The target was a rhodanese-related sulfurtransferase from Actinomycetes, of which the sequence used here may represent a single domain. The site lay across several loops and the adjoining helices, and took in the C-terminal end of the chain.

The target sequence was: MKVLRGLVTRVPAAEPEAAVARLSERFRFETDCADVASDLSHGVTGFVVVDARSPEKYAAGHVPGALNLPTRSITAESTGHLDRAAMYVTYCDGPHCNGSTKSALRLAELGFRVKEMLGGFHFWTLDGHPVE

The binder was a nanobody (VHH), and the ranked series of variants began from this sequence: QVQLVESGGGMVQPGGSLRLSCAASGFTFSKHTMSWVRRAPGKGPEWVSTILGGFNATSYAESVEGRFTISRDNAKNTLYLQMNSLKPEDTALYYCAKTAGAGLVAPIEYWGQGTQVTVSS

Predicted starting complex, target first:
């Protein structure tokens, strides 16, 4: 008897234990707009939001309190004053750009602890969160 | 064109209170994150408190938590710092700053000239 297979089902899902391991790991690298907004609204410290976009886009609107650090601006000198105990949470325009990843990688190469905010500025604004 | 002018400093005894003000102009005050930063004699800048743009959530350095309160009046473009239970170690020149976030995570683009707070018996 033949089983009908579709695009979703032709590759079986991972066993539950493997899925737990992999998905748990993602929280060590990623966060989202809702969690960032919630923490900012409660005055949580210990992390810094990093806008990886151009200075022009940053000036036009950004996540409240964010630093503007496009990848090219990230050097040992330009980051020498940053708190190394803090977590740095990067974002760019949205899922279509990798500027967030590039900036997070550069910061991690310099020894900073990083995560990326899923959705970027596009979904931050779509969700109705404050803009500075 | 950004201008920040601090006032309200003075001499007080330990345990006293002061309220600092900062008049802001040249930018959209209500949208922007604002901080108080202080310099004690012979020391570098120390972050005191921040109020975030948009959210208006507040945060404080551990040394002032529970004693100081940051606030703003957007209609008057004025930032405030209410300082209660003052201690001699709070003696410093206090600056209003337009900042990226809490702490001194980025160079501050503009400082006011500062207002002196002296706590001594």
């Amino acid at each position: 008897m033949k089983v009908l297979r579709g695009l979703v089902t032709r590759v079986p899902a991972a066993e539950p234990e493997a899925a737990v391991a992999r998905l748990s790991e993602r929280f060590r690298f990623e966060t989202d707009c809702a969690d960032v907004a919630s923490d900012l609204s409660h005055g949580v410290t210990g992390f810094v939001v990093v806008d990886a976009r151009s200075p022009e886009k940053y000036a036009a609107g950004h996540v409240p309190g964010a630093l503007n650090l496009p990848t090219r601006s990230i050097t040992a000198e330009s980051t020498g004053h940053l708190d190394r105990a803090a977590m740095y949470v990067t974002y760019c325009d949205g899922p279509h750009c990798n500027g967030s990843t590039k900036s997070a990688l550069r910061l991690a190469e310099l020894g900073f602890r990083v995560k990326e905010m899923l959705g970027g500025f596009h979904f931050w604004t779509l969700d109705g969160h404050p803009v500075e | 064109q950004v201008q920040l002018v601090e006032s309200g400093g003075g001499m007080v005894q330990p345990g006293g209170s002061l309220r600092l003000s900062c008049a802001a102009s040249g930018f959209t005050f209500s949208k922007h994150t604002m901080s108080w930063v202080r310099r004690a004699p012979g020391k570098g800048p120390e972050w005191v408190s921040t109020i975030l743009g948009g959210f208006n959530a507040t945060s404080y350095a551990e040394s002032v938590e529970g004693r100081f309160t940051i606030s703003r009046d957007n209609a008057k473009n004025t930032l405030y710092l209410q300082m209660n239970s003052l201690k001699p170690e709070d003696t410093a020149l206090y600056y209003c700053a337009k900042t990226a976030g809490a702490g001194l995570v980025a160079p501050i683009e503009y400082w006011g000239q500062g207002t002196q707070v002296t706590v001594s018996s």

Residues are numbered sequentially along each chain, not by an antibody scheme. Every structure, and every rise, fall or lack of change in binding, was computed rather than measured.

In the starting model, T33 in the binder's CDR1 hydrogen-bonded to target E132. In CDR2, L52 and A57 rested on target L40 and S41, respectively, and F55 lay in a largely hydrophobic patch. In CDR3, A100 met target L67 and P107 met target H81. Each mutant was made from and compared with the template, the best design up to that point.

The mutation G101E put an acidic side chain on a CDR3 glycine that had only grazed target G65. Computed binding went down sharply, and the template was kept. The mutant could not be placed on the target with confidence, so the cause was uncertain, but a negative charge may have been poorly accommodated so near the target's backbone.

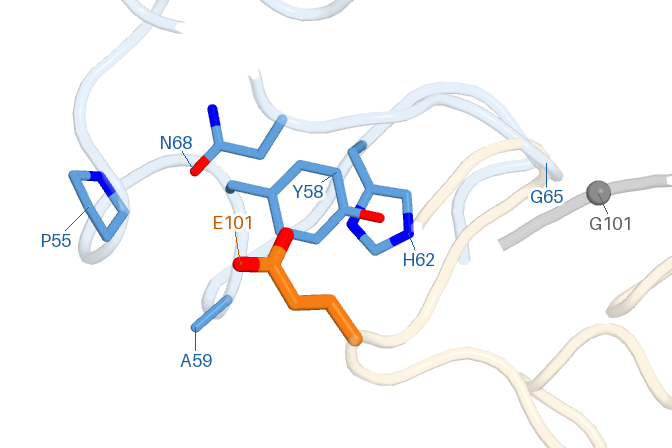
G101E laid onto the template's pose near target Y58, H62 and G65, with the old residue in gray, the new one in orange and target residues in blue. These views use one predicted model apiece and draw its polar contacts as dashes; only those that persist from model to model count as bonds in the text.

In CDR2, A57Q exchanged the methyl group resting on target S41 for a longer, polar side chain. Computed binding went down, and the mutation was dropped. No reliable pose emerged; glutamine was plausibly too long for the space beside the target helix.

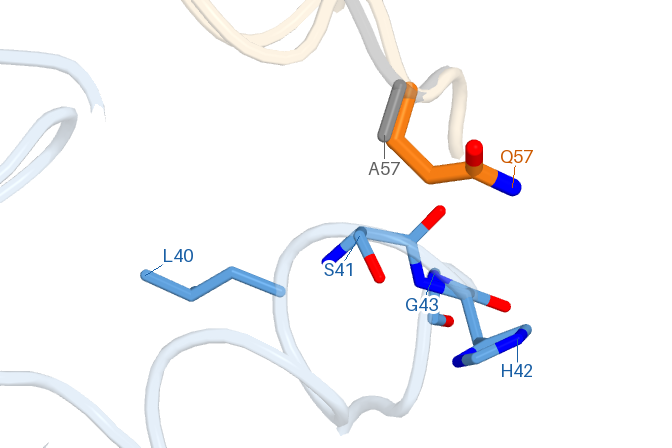
A57Q beside target L40, S41, H42 and G43.

G101H replaced the glycine that brushed target G65 with histidine. Computed binding was essentially unchanged, and the template retained glycine. The histidine lay against G65, while binder L104 and A106 gained contacts with target L67 and H81, respectively, to no net benefit. Since a bulky ring was tolerated, the cost of glutamate here probably had more to do with charge than with size.

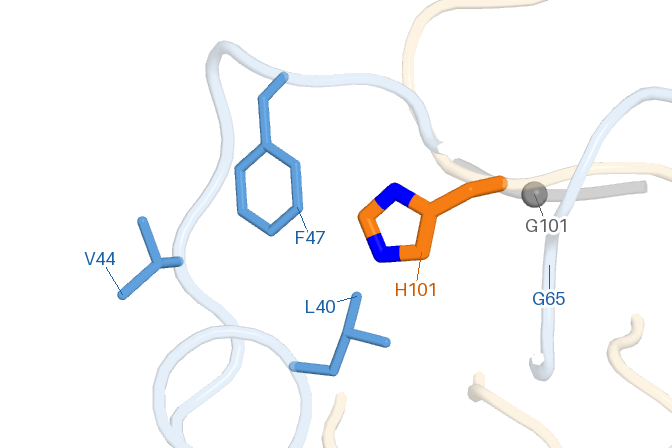
G101H with target L40, V44, F47 and G65.

Further along CDR3, A106D introduced a carboxylate where alanine had made marginal contact with target L67 and H81. Computed binding went down by a wide margin, and alanine stayed. The pose was uncertain, but holding a charged group against a leucine would be expected to strip it of water with little compensation.

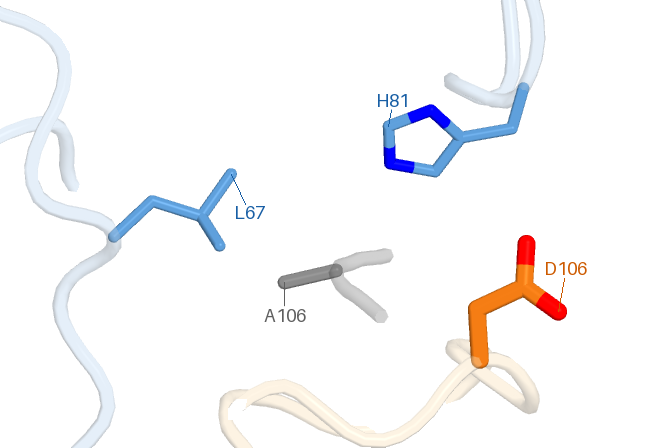
A106D laid onto the template's pose, with target L67 and H81.

H32S shortened a CDR1 residue that lay just within reach of target E132. Computed binding went up, and this mutant became the template. Serine touched E132 as lightly as histidine had, so its own contacts did not explain the gain. The smaller residue may have let the surrounding loop settle more favorably.

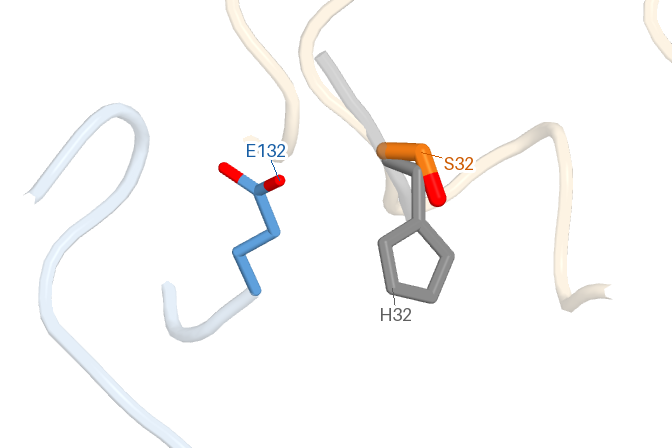
H32S next to target E132.

F55R substituted arginine for the CDR2 phenylalanine that sat among target A37, L40, S41, P64, W124 and P130. Computed binding went down steeply, and the mutant was set aside. It had no dependable pose. A patch built mostly of aliphatic, proline and tryptophan side chains suits an aromatic ring, and probably offered little to a buried guanidinium group.

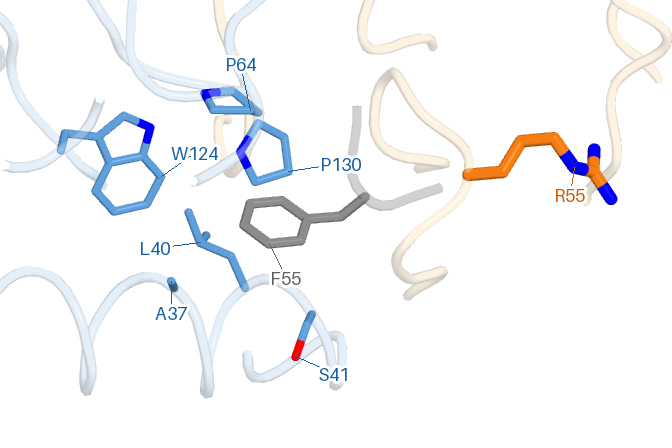
F55R superposed on the template's pose, among target A37, L40, S41, P64, W124 and P130.

F55K placed lysine in the same patch, again removing the ring from target L40, W124 and their neighbors. Here too computed binding went far down, leaving phenylalanine in the template. The complex could not be modelled confidently. Lysine's methylene groups apparently could not stand in for a flat, uncharged ring, although neither mutant separated the loss of the ring from the addition of charge.

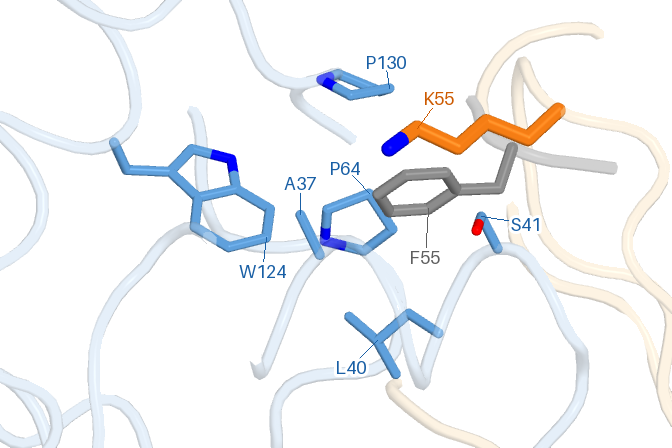
F55K superposed on the template's pose, among target A37, L40, S41, P64, W124 and P130.

T33V swapped a hydroxyl for a methyl group in CDR1. In the current template, T33 lay against target G65 and hydrogen-bonded to its backbone, and also bonded to target E132 through both side chain and main chain. The mutation sent computed binding sharply down and was not kept. No trustworthy pose was obtained, but because valine has nearly the shape of threonine, the result pointed to the hydroxyl as the important feature.

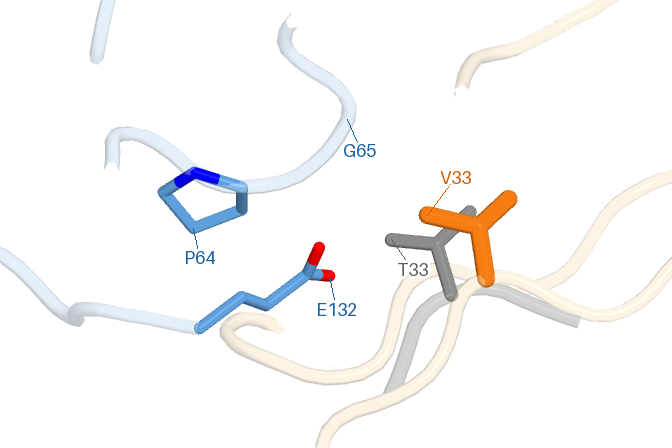
T33V with target P64, G65 and E132.

With T33R, the threonine bridging target G65 and E132 gave way to a long, basic residue. Computed binding again went down greatly, and threonine was retained. The binder's placement was left in doubt. Arginine can pair with glutamate in principle, but it probably could not reproduce the short-range hydrogen bonds of a compact hydroxyl side chain.

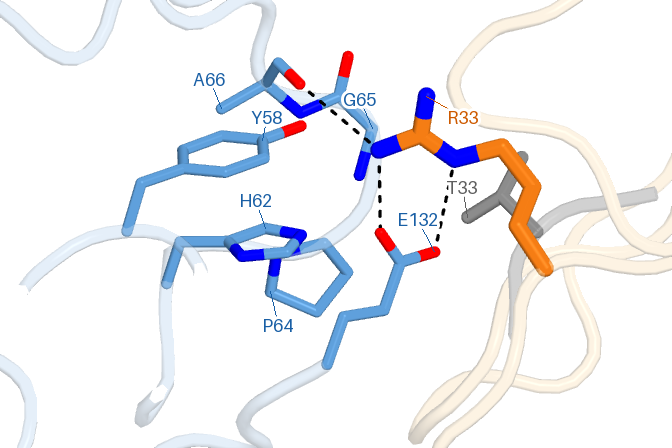
T33R with target Y58, H62, P64, G65, A66 and E132.

L104V trimmed a CDR3 leucine that had only skimmed target V48. Computed binding went up, and the mutation joined H32S in the template. Although shorter, valine made fuller contact with V48. Its branching close to the backbone may have allowed the loop to sit more snugly, suggesting that shape mattered more here than hydrophobic bulk.

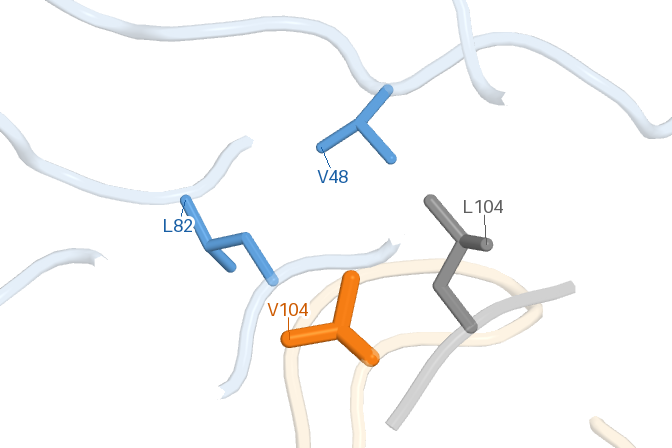
L104V near target V48 and L82, with the previous binder laid onto the new pose.

A100V enlarged the CDR3 alanine that leaned on target L67. With this change computed binding went down, so alanine remained. Valine still met L67, but the packing that binder A106 by then made against target H81 was lost. The extra methyl groups may have displaced the rest of the loop without finding a new partner.

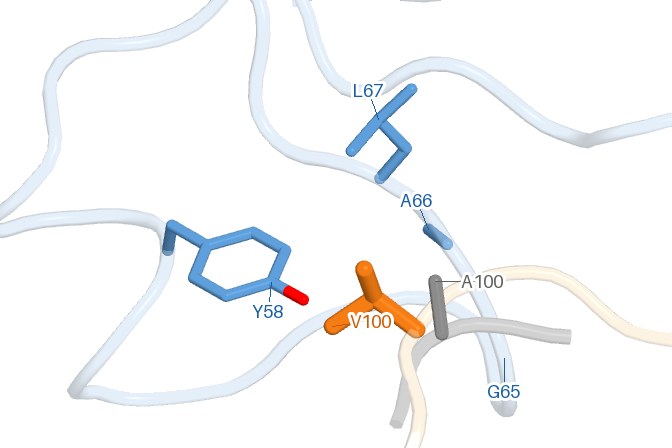
A100V with target Y58, G65, A66 and L67.

A57S added a hydroxyl to the CDR2 alanine lying against target S41. Computed binding went up, and the mutation was carried forward with H32S and L104V. Serine preserved the S41 contact and formed a hydrogen bond to the backbone of target L40, while binder S59 came to rest on target G43. Unlike glutamine, serine seemed small enough to supply a polar group without crowding the helix.

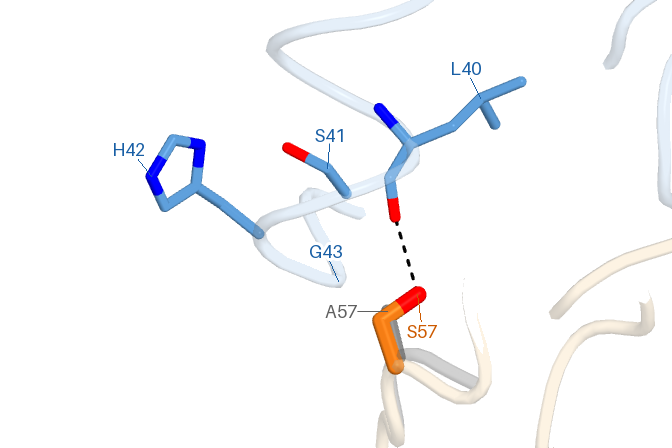
A57S beside target L40, S41, H42 and G43.

S57N replaced that serine, bonded to target L40 and touching S41, with a somewhat larger amide. Computed binding went down heavily, and the template kept serine. Asparagine made the same local contacts, yet binder T33 lost its packing on target G65, as did binder S59 on target G43. The added bulk probably shifted the binder, preserving one hydrogen bond at the expense of the fit elsewhere.

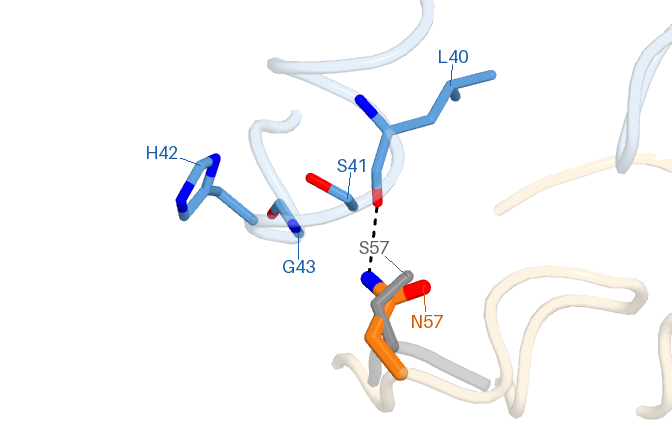
S57N beside target L40, S41, H42 and G43.

A106N altered a CDR3 alanine that, in this template, lay against target H81 and hydrogen-bonded to it through the binder's main chain. Computed binding went down, and the mutation was discarded. Asparagine lost both interactions and made only glancing contact with target L67. Together with the aspartate mutant, this suggested that larger polar side chains, charged or not, hindered the loop's close approach.

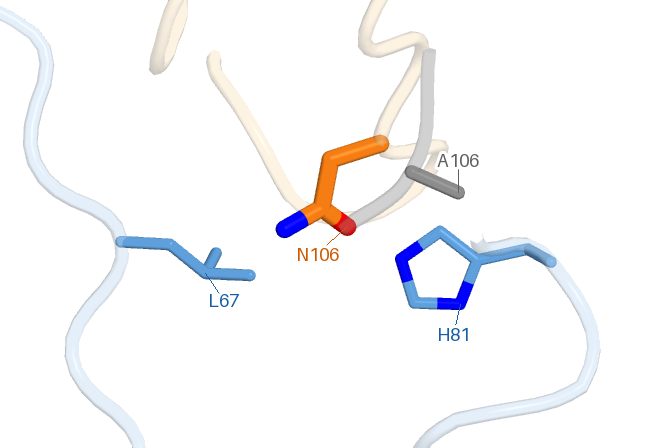
A106N with target L67 and H81.

In CDR1, K31L put a hydrophobic residue in place of a lysine in faint contact with target V131 and E132. Computed binding went down, and lysine stayed. Leucine retained only a light touch on E132. Such marginal contacts explained little, though the positive charge may have been useful near the target's acidic C-terminus.

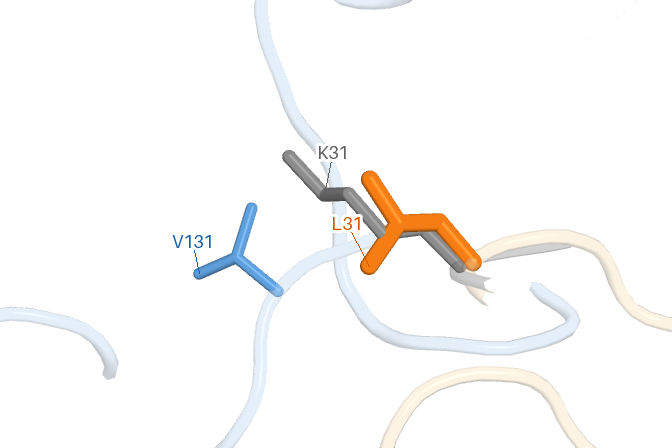
K31L next to target V131.

S57M exchanged the serine that engaged target L40 and S41 for a long, nonpolar side chain. Computed binding went a long way down, and the template was unchanged. No pose could be assigned with confidence. Methionine lacks the hydroxyl and, like glutamine and asparagine, probably exceeded the room available.

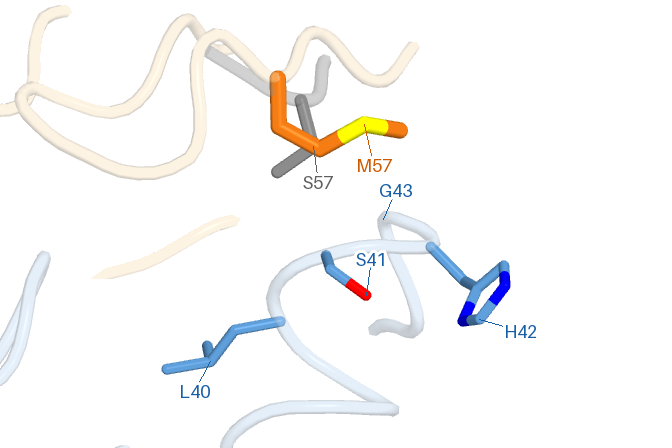
S57M beside target L40, S41, H42 and G43.

The best design of the series carried H32S, A57S and L104V. Its computed binding was far above that of the starting design, and its interface was predicted with confidence.

Its sequence was: QVQLVESGGGMVQPGGSLRLSCAASGFTFSKSTMSWVRRAPGKGPEWVSTILGGFNSTSYAESVEGRFTISRDNAKNTLYLQMNSLKPEDTALYYCAKTAGAGVVAPIEYWGQGTQVTVSS

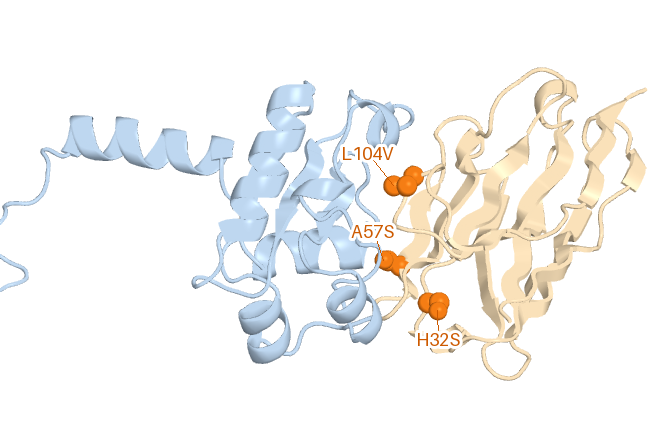
The whole final complex, with the target in pale blue, the binder in pale orange and the side chains changed by H32S, A57S and L104V as orange spheres.

Taken together, the predictions favored a binder anchored by an aromatic ring at position 55, set in the target patch around L40, P64, W124 and P130, and by threonine at position 33, hydrogen-bonded to target G65 and E132. Around these anchors they favored compact side chains. Serine did best at binder position 57, where it reached the backbone of target L40, flanked by binder L52 on that same leucine and S59 on target G43. Serine was also preferred to histidine at binder position 32, and lysine to leucine at 31.

In CDR3, the preferred arrangement had alanine at 100 against target L67, valine at 104 against target V48, and alanine at 106 against target H81, with binder P107 touching both L67 and H81. Binder G101 made a main-chain hydrogen bond with the backbone of target G65 in the final model, although histidine had been tolerated there in the starting design. The predictions disfavored basic residues at binder position 55, acidic ones at 101 and 106, loss of the hydroxyl at 33, and side chains larger than serine at 57 or alanine at 100 and 106.